Reading a nanobody interface with LeuA

The target is a Nitrospiraceae protein containing the allosteric (dimerisation) domain of 2-isopropylmalate synthase, LeuA, an enzyme of leucine biosynthesis. The site spans strands, helices and adjoining loops, and mixes hydrophobic side chains with polar and charged ones. All structures and outcomes here are computed rather than measured, so each statement about binding is a prediction drawn from a modelled interface.

Target sequence: MADRITLKSFHAASGTDQVPTATVELEIDGRTIVQTGTGDGPVDAVYRTIAAITQTKSTLLMYVVKAITGGTDAQGEVSVKVQEDGRTVSGHGADTDIIMASARAYLNALNKLLYLAGKQAQGEQKVNLI

Starting nanobody: QVQLQESGGGSVQAGGSLRLSCVASGSSVSIIVMDWYRQAPGKQRELVAGINSDGNTNYGDFVKGRFTISRDNAKNTVYLQMDSLKPEDTAVYYCAALVRRRSGYLDTYWGHGTQVTVSS

Modelled complex:
Amino acid sequence: MADRITLKSFHAASGTDQVPTATVELEIDGRTIVQTGTGDGPVDAVYRTIAAITQTKSTLLMYVVKAITGGTDAQGEVSVKVQEDGRTVSGHGADTDIIMASARAYLNALNKLLYLAGKQAQGEQKVNLI
Amino acid sequence: QVQLQESGGGSVQAGGSLRLSCVASGSSVSIIVMDWYRQAPGKQRELVAGINSDGNTNYGDFVKGRFTISRDNAKNTVYLQMDSLKPEDTAVYYCAALVRRRSGYLDTYWGHGTQVTVSS
């Protein structure tokens, strides 16, 4: 299944004299949705904005950043765990921009939660047809 | 589960105005975004305007400030004010809603469409 939520663009800003902000553009099932939010840092601002756009009820349980060394470009890998209704999934993303890697990891996890929720809804539909 | 009903379409002369309405009804769900799309005969369906739960709006490039989307959360209704209408705006206009169900699933509901016809 193709991902239902994809990142089109984002802009994150922070500084010592301003609240971190993020403007995030997502595409969900062919619809473009843009929203701006704030957070305790640029990654947090991006995450909160994605959560607001998608209205996810999931909870972020773990956020881990690893440097991937080797080759000519250093990349970061981000792994997250999110939980919704007792289900825990992992999401992964990599990029030379750690904020981008973080956004990819979070969306990867959210798309997995959507896939699982879709399977449950199909099961519920079959039961209702009895 | 969610039903969308468009209204306000009709015929108007070029340069005129119409206001479309879309009322959402049904089970309690989280509406992420409500959109207006349009489709003229022989053309692909294209986005006209969208408004998310935060009130942020976006418009198709062809709108160029002529249309305004707004909503009334108390009535669960979105509006499309269409000004300076042109014959090329003739199309069936559809309301659509992206919703988050209680199961966590994202689903899209579509209205049946309302015809807008703009005469020269």

Residues are numbered sequentially along each chain, without an antibody numbering scheme. The starting nanobody, with its binding loops CDR1, CDR2 and CDR3, is the current lead at the outset.

The first design makes the change Leu106→Met in CDR3. The leucine rests against target Leu114, and its backbone hydrogen-bonds to target Arg4. The design ranks far better and becomes the current lead. Methionine keeps those contacts and also packs against target Arg4, Ile5 and Ile28. Its longer, flexible chain probably fits this largely hydrophobic patch better, outweighing contacts lost at binder Arg100 and Tyr105.

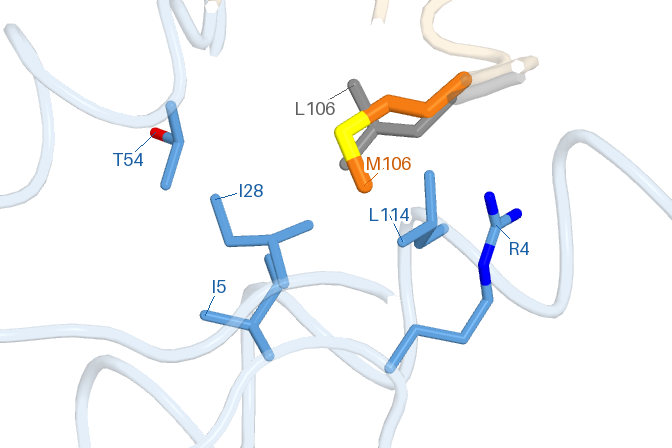
Leu106→Met, with the old side chain gray, the new one orange, and target Arg4, Ile5, Ile28 and Leu114 blue. Each close-up shows one of several predicted models, with close polar atoms joined by dashes; the text follows the consensus of the predictions, so the two can differ.

Next come Arg100→Lys and Gly104→Glu in CDR3. The arginine forms a salt bridge with target Glu84, hydrogen-bonds to the Thr54 backbone and touches Thr56, while the glycine only grazes the target. This pair ranks worse. Lysine moves to target Gln55 and loses the salt bridge, and glutamate bonds to target Thr56 but lies near Glu84. Lost attraction or new repulsion could be responsible.

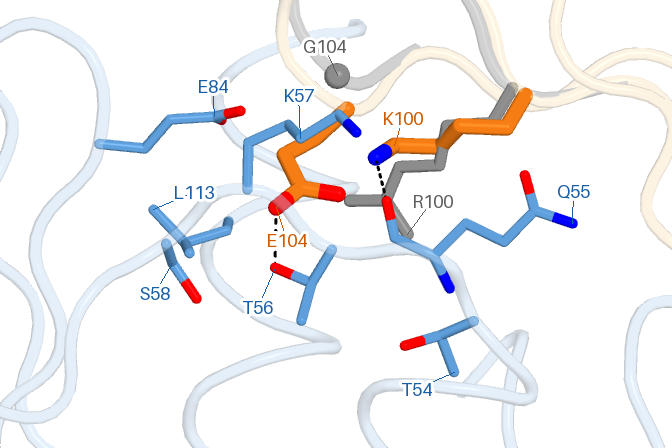
Arg100→Lys and Gly104→Glu near target Gln55, Thr56 and Glu84.

In CDR1, Ile31→Tyr replaces a residue whose backbone hydrogen-bonds to target Gln55. Predicted binding is weaker. The nanobody shifts and tyrosine finds no stable partner, suggesting that the ring is hard to accommodate in the original arrangement.

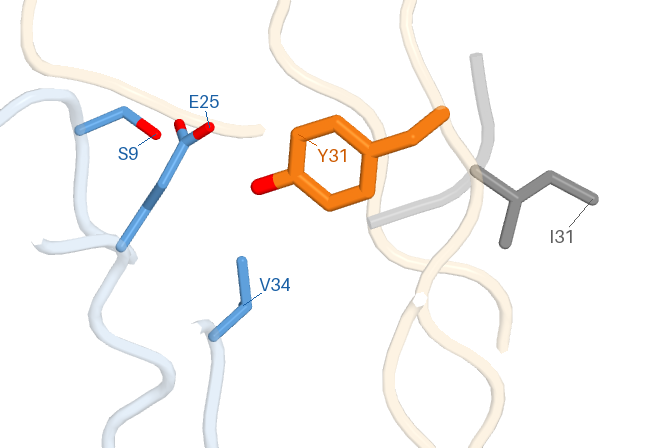
Ile31→Tyr, with the old binder overlaid on the new pose, near target Ser9, Glu25 and Val34.

Asn58→Leu in CDR2 and Ser103→Gly in CDR3 alter marginal contacts, the former with target Thr32 and the latter with Asp85 and Ala117. The design ranks better, and both changes carry forward. Leucine remains peripheral, while the glycine backbone gains a hydrogen bond to target Arg87. That bond may help, although neither change is tested alone.

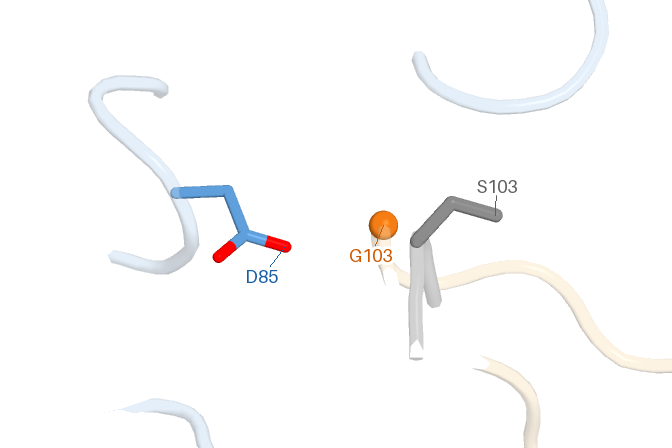
Ser103→Gly beside target Asp85.

Val99→Ala trims a CDR3 residue with no persistent target contact. The result is predicted to bind more tightly and becomes the current lead. Alanine has no persistent contact either, so the contacts do not explain the gain.

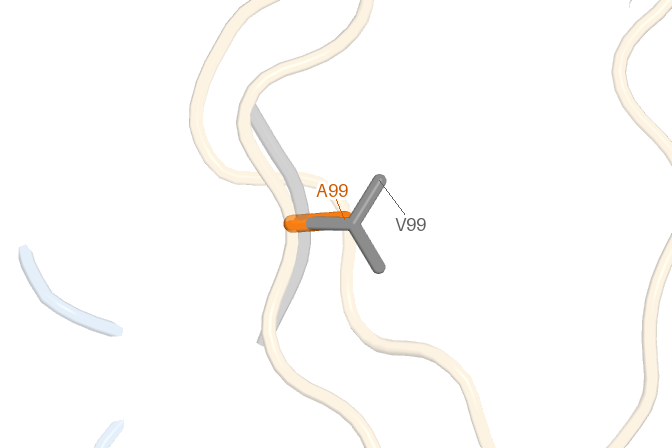
Val99→Ala, with no target residue close enough to draw.

Another design combines Asn52→His, Leu98→Met and Tyr105→Phe. In CDR2, the asparagine hydrogen-bonds to the backbone of target Val34 and touches Gln35. In CDR3, the leucine meets target Ile28 and the tyrosine meets Ala121. The combination ranks far worse, and the nanobody cannot be placed reliably. Disrupting the bond to the target strand is one possible cause, but any of the changes could contribute.

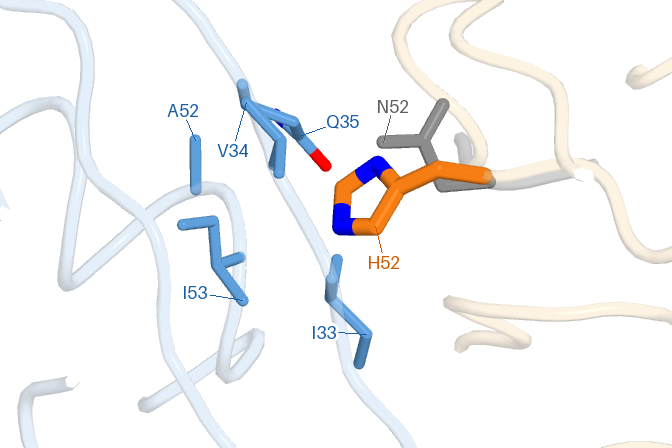
Asn52→His, overlaid on the earlier pose, near target Ile33, Val34 and Gln35.

Gly103→Tyr puts a ring where the binder backbone bonds to target Arg87. The ranking is about the same, and the current lead keeps glycine. Tyrosine preserves the bond and adds packing against target Asp85, so side-chain size seems to matter little here.

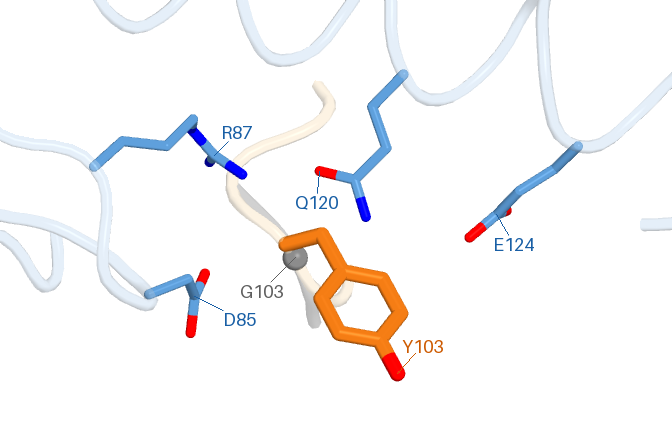
Gly103→Tyr near target Asp85 and Arg87.

Gly50→Ser changes a CDR2 residue that just brushes target Arg31. It ranks worse. Serine makes no lasting target contact, although binder Leu98 and Thr108 gain contacts with Arg31. These contacts offer no clear reason for the decline.

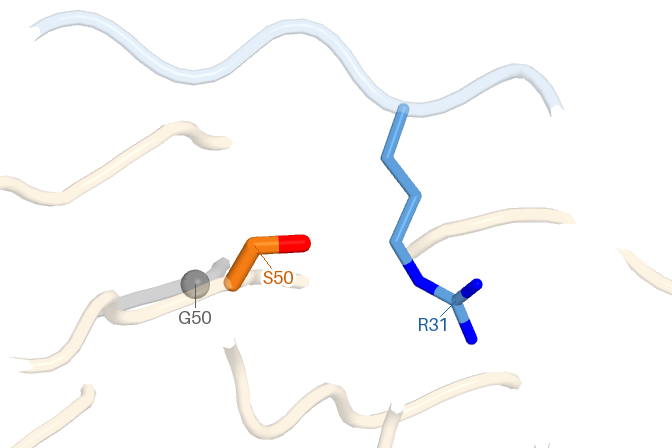
Gly50→Ser beside target Arg31.

Ile32→Asp and Gly104→Ile are tried together. The CDR1 isoleucine lies against target Thr54 and Gln55, while the glycine skims Glu84, Asp85, Leu114 and Ala117. Predicted binding is far weaker, with no dependable pose. A charge at a packed position or crowding in CDR3 might be responsible, and this design cannot separate them.

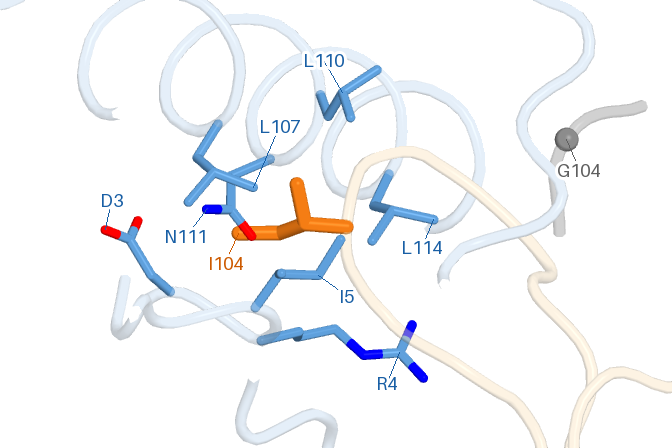
Gly104→Ile, overlaid on the earlier pose, near target Arg4, Leu110 and Leu114.

Met106→Asn replaces the side chain now lying against target Arg4, Ile28 and Leu114. The design ranks worse. The nanobody adopts a different pose, with asparagine only glancing off target Ala94 and Arg104. A short polar amide probably cannot cover the patch that suits methionine and, less well, leucine.

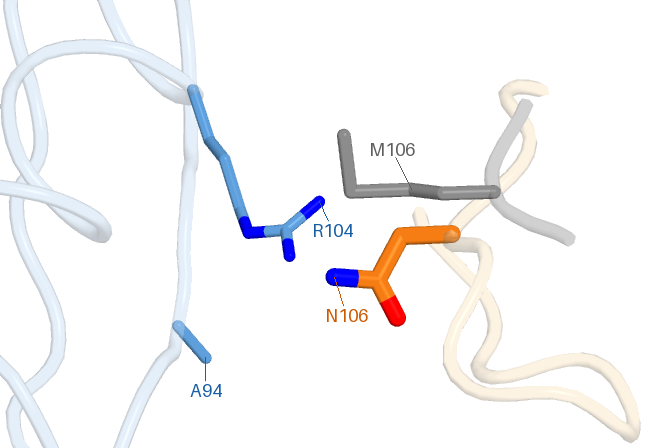
Met106→Asn, with the old binder overlaid on the new pose, near target Ala94 and Arg104.

In CDR2, Ile51→Val accompanies Asn56→Asp. The isoleucine scarcely reaches target Arg31, whereas the asparagine hydrogen-bonds to the backbone of target Val34. Together they rank far worse. Valine keeps the faint contact, but aspartate loses the bond. Unlike asparagine, a charged aspartate side chain cannot donate a hydrogen bond, which may explain the drop, though valine could also contribute.

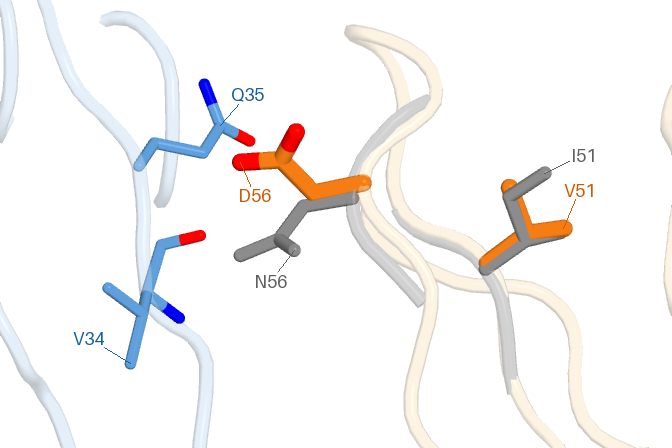
Ile51→Val and Asn56→Asp with target Val34 and Gln35.

Asp35→Glu, Leu58→Lys and Tyr105→Val span all three loops. The aspartate forms a salt bridge with target Arg31, the leucine grazes Arg31 and Thr32, and the tyrosine touches Ala121. This design ranks better and becomes the current lead. Glutamate retains the salt bridge, lysine stays peripheral, and valine settles against target Ala117. Binder Leu98 and Thr108 gain contacts with Arg31, while binder Val33 loses its own. A better fit around Arg31 or against the helix is plausible, but no single change can take the credit.

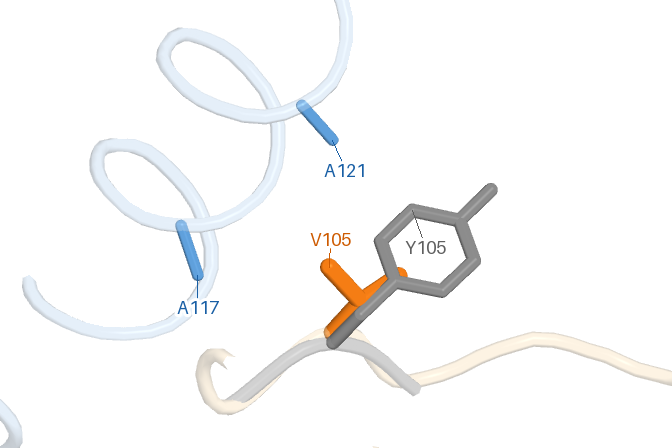
Tyr105→Val near target Ala117 and Ala121.

The next design carries Ile32→Lys, Ser53→Trp and Asp54→Ala. The isoleucine packs against target Thr54 and Gln55. In CDR2, the serine lightly touches target Gln35, Ala52 and Gln55, and the aspartate rests on Gln35. It is predicted to bind far more weakly, and no trustworthy pose emerges. Added charge, added bulk and lost packing are all candidate causes.

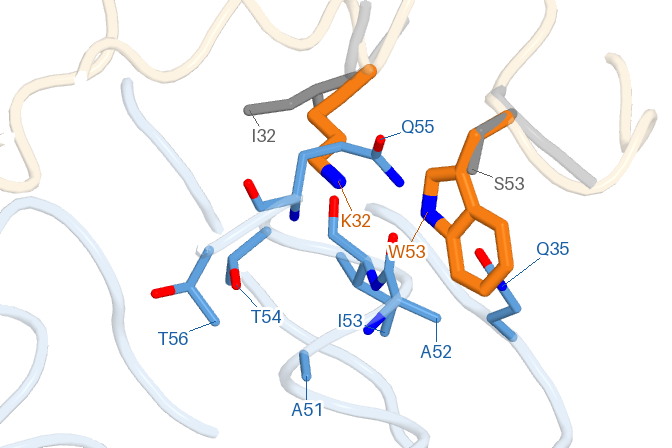
Ile32→Lys and Ser53→Trp, overlaid on the earlier pose, near target Gln35, Thr54 and Gln55.

Asp54→Arg alone reverses the charge beside target Gln35. It ranks far worse, leaving the nanobody's placement uncertain. The position appears not to tolerate arginine's length, its positive charge or both.

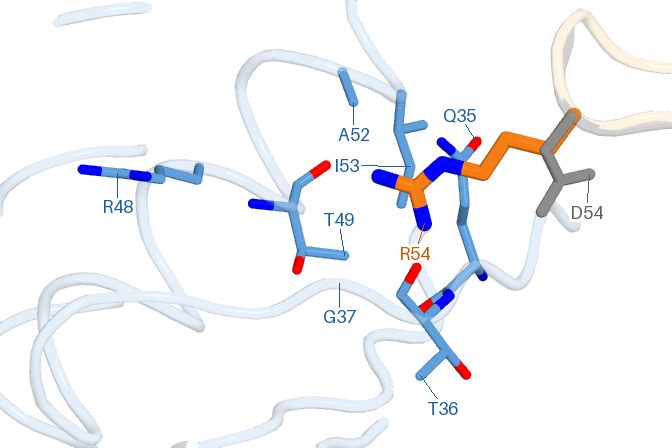
Asp54→Arg, overlaid on the earlier pose, near target Gln35 and Arg48.

Ile32→Asp now appears by itself, again replacing the contact with target Thr54 and Gln55. Predicted binding is far weaker, with no reliable pose. This change is therefore enough to cause a large loss, probably because it swaps hydrophobic packing for a charge that is costly to shield from water.

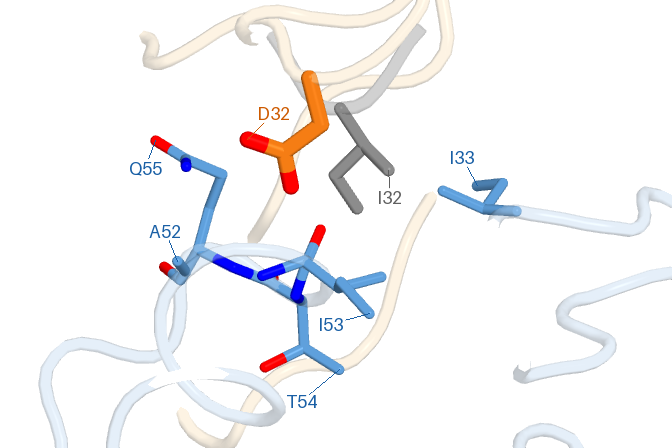
Ile32→Asp, overlaid on the earlier pose, near target Ile53, Thr54 and Gln55.

Glu35→Trp, Asn56→Met and Leu98→Phe replace, respectively, the salt bridge to target Arg31, the bond to the Val34 backbone, and packing against Ile28 and Arg31. The design ranks far worse. The nanobody moves to another surface, with tryptophan against target Ile68, Gln75 and Ala94, phenylalanine around Glu77 and His92, and methionine just reaching Thr96. The bulkier, less polar set probably no longer matches the original site.

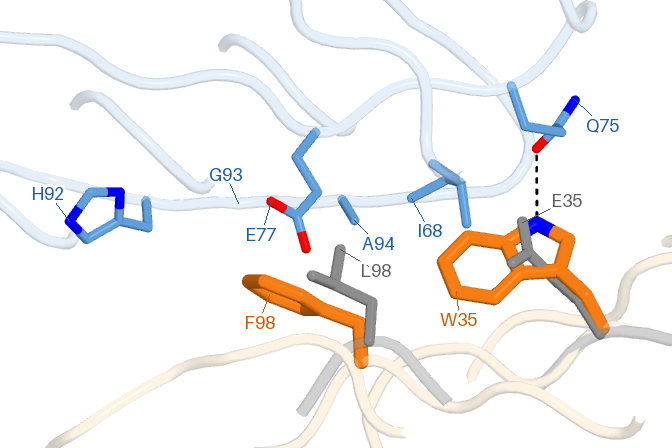
Glu35→Trp and Leu98→Phe, with the old binder overlaid on the new pose, near target Ile68, Gln75, His92 and Ala94.

The best design overall carries Asp35→Glu, Asn58→Lys, Val99→Ala, Ser103→Gly, Tyr105→Val and Leu106→Met. It ranks far better than the starting nanobody, and its interface is predicted with confidence.

Final sequence: QVQLQESGGGSVQAGGSLRLSCVASGSSVSIIVMEWYRQAPGKQRELVAGINSDGNTKYGDFVKGRFTISRDNAKNTVYLQMDSLKPEDTAVYYCAALARRRGGVMDTYWGHGTQVTVSS

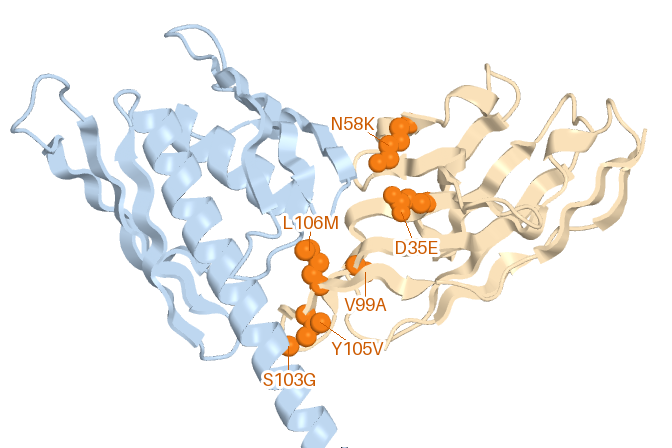
The final complex, with the target pale blue, the binder pale orange, and side chains that differ from the start as orange spheres.

For this target, the predictions favor a long, flexible hydrophobic residue at binder position 106, against target Arg4, Ile28 and Leu114, and a hydrophobic residue at position 32, against target Thr54 and Gln55. They also favor keeping binder Asp54 beside target Gln35. Single changes support each of these preferences.

Combined changes give less direct support for an acidic residue at binder position 35 facing target Arg31, binder Leu98 against target Ile28, binder Arg100 paired with target Glu84, and binder Asn52 and Asn56 bonding to the target Val34 backbone. Binder position 103 reaches target Arg87 through its backbone and accepts glycine or tyrosine, while position 99 does better with alanine than valine.

The predictions disfavor aspartate at binder position 32, arginine at 54, asparagine at 106, tyrosine at 31 and serine at 50. More tentatively, they argue against a negative charge at 56, or at 104 close to target Glu84.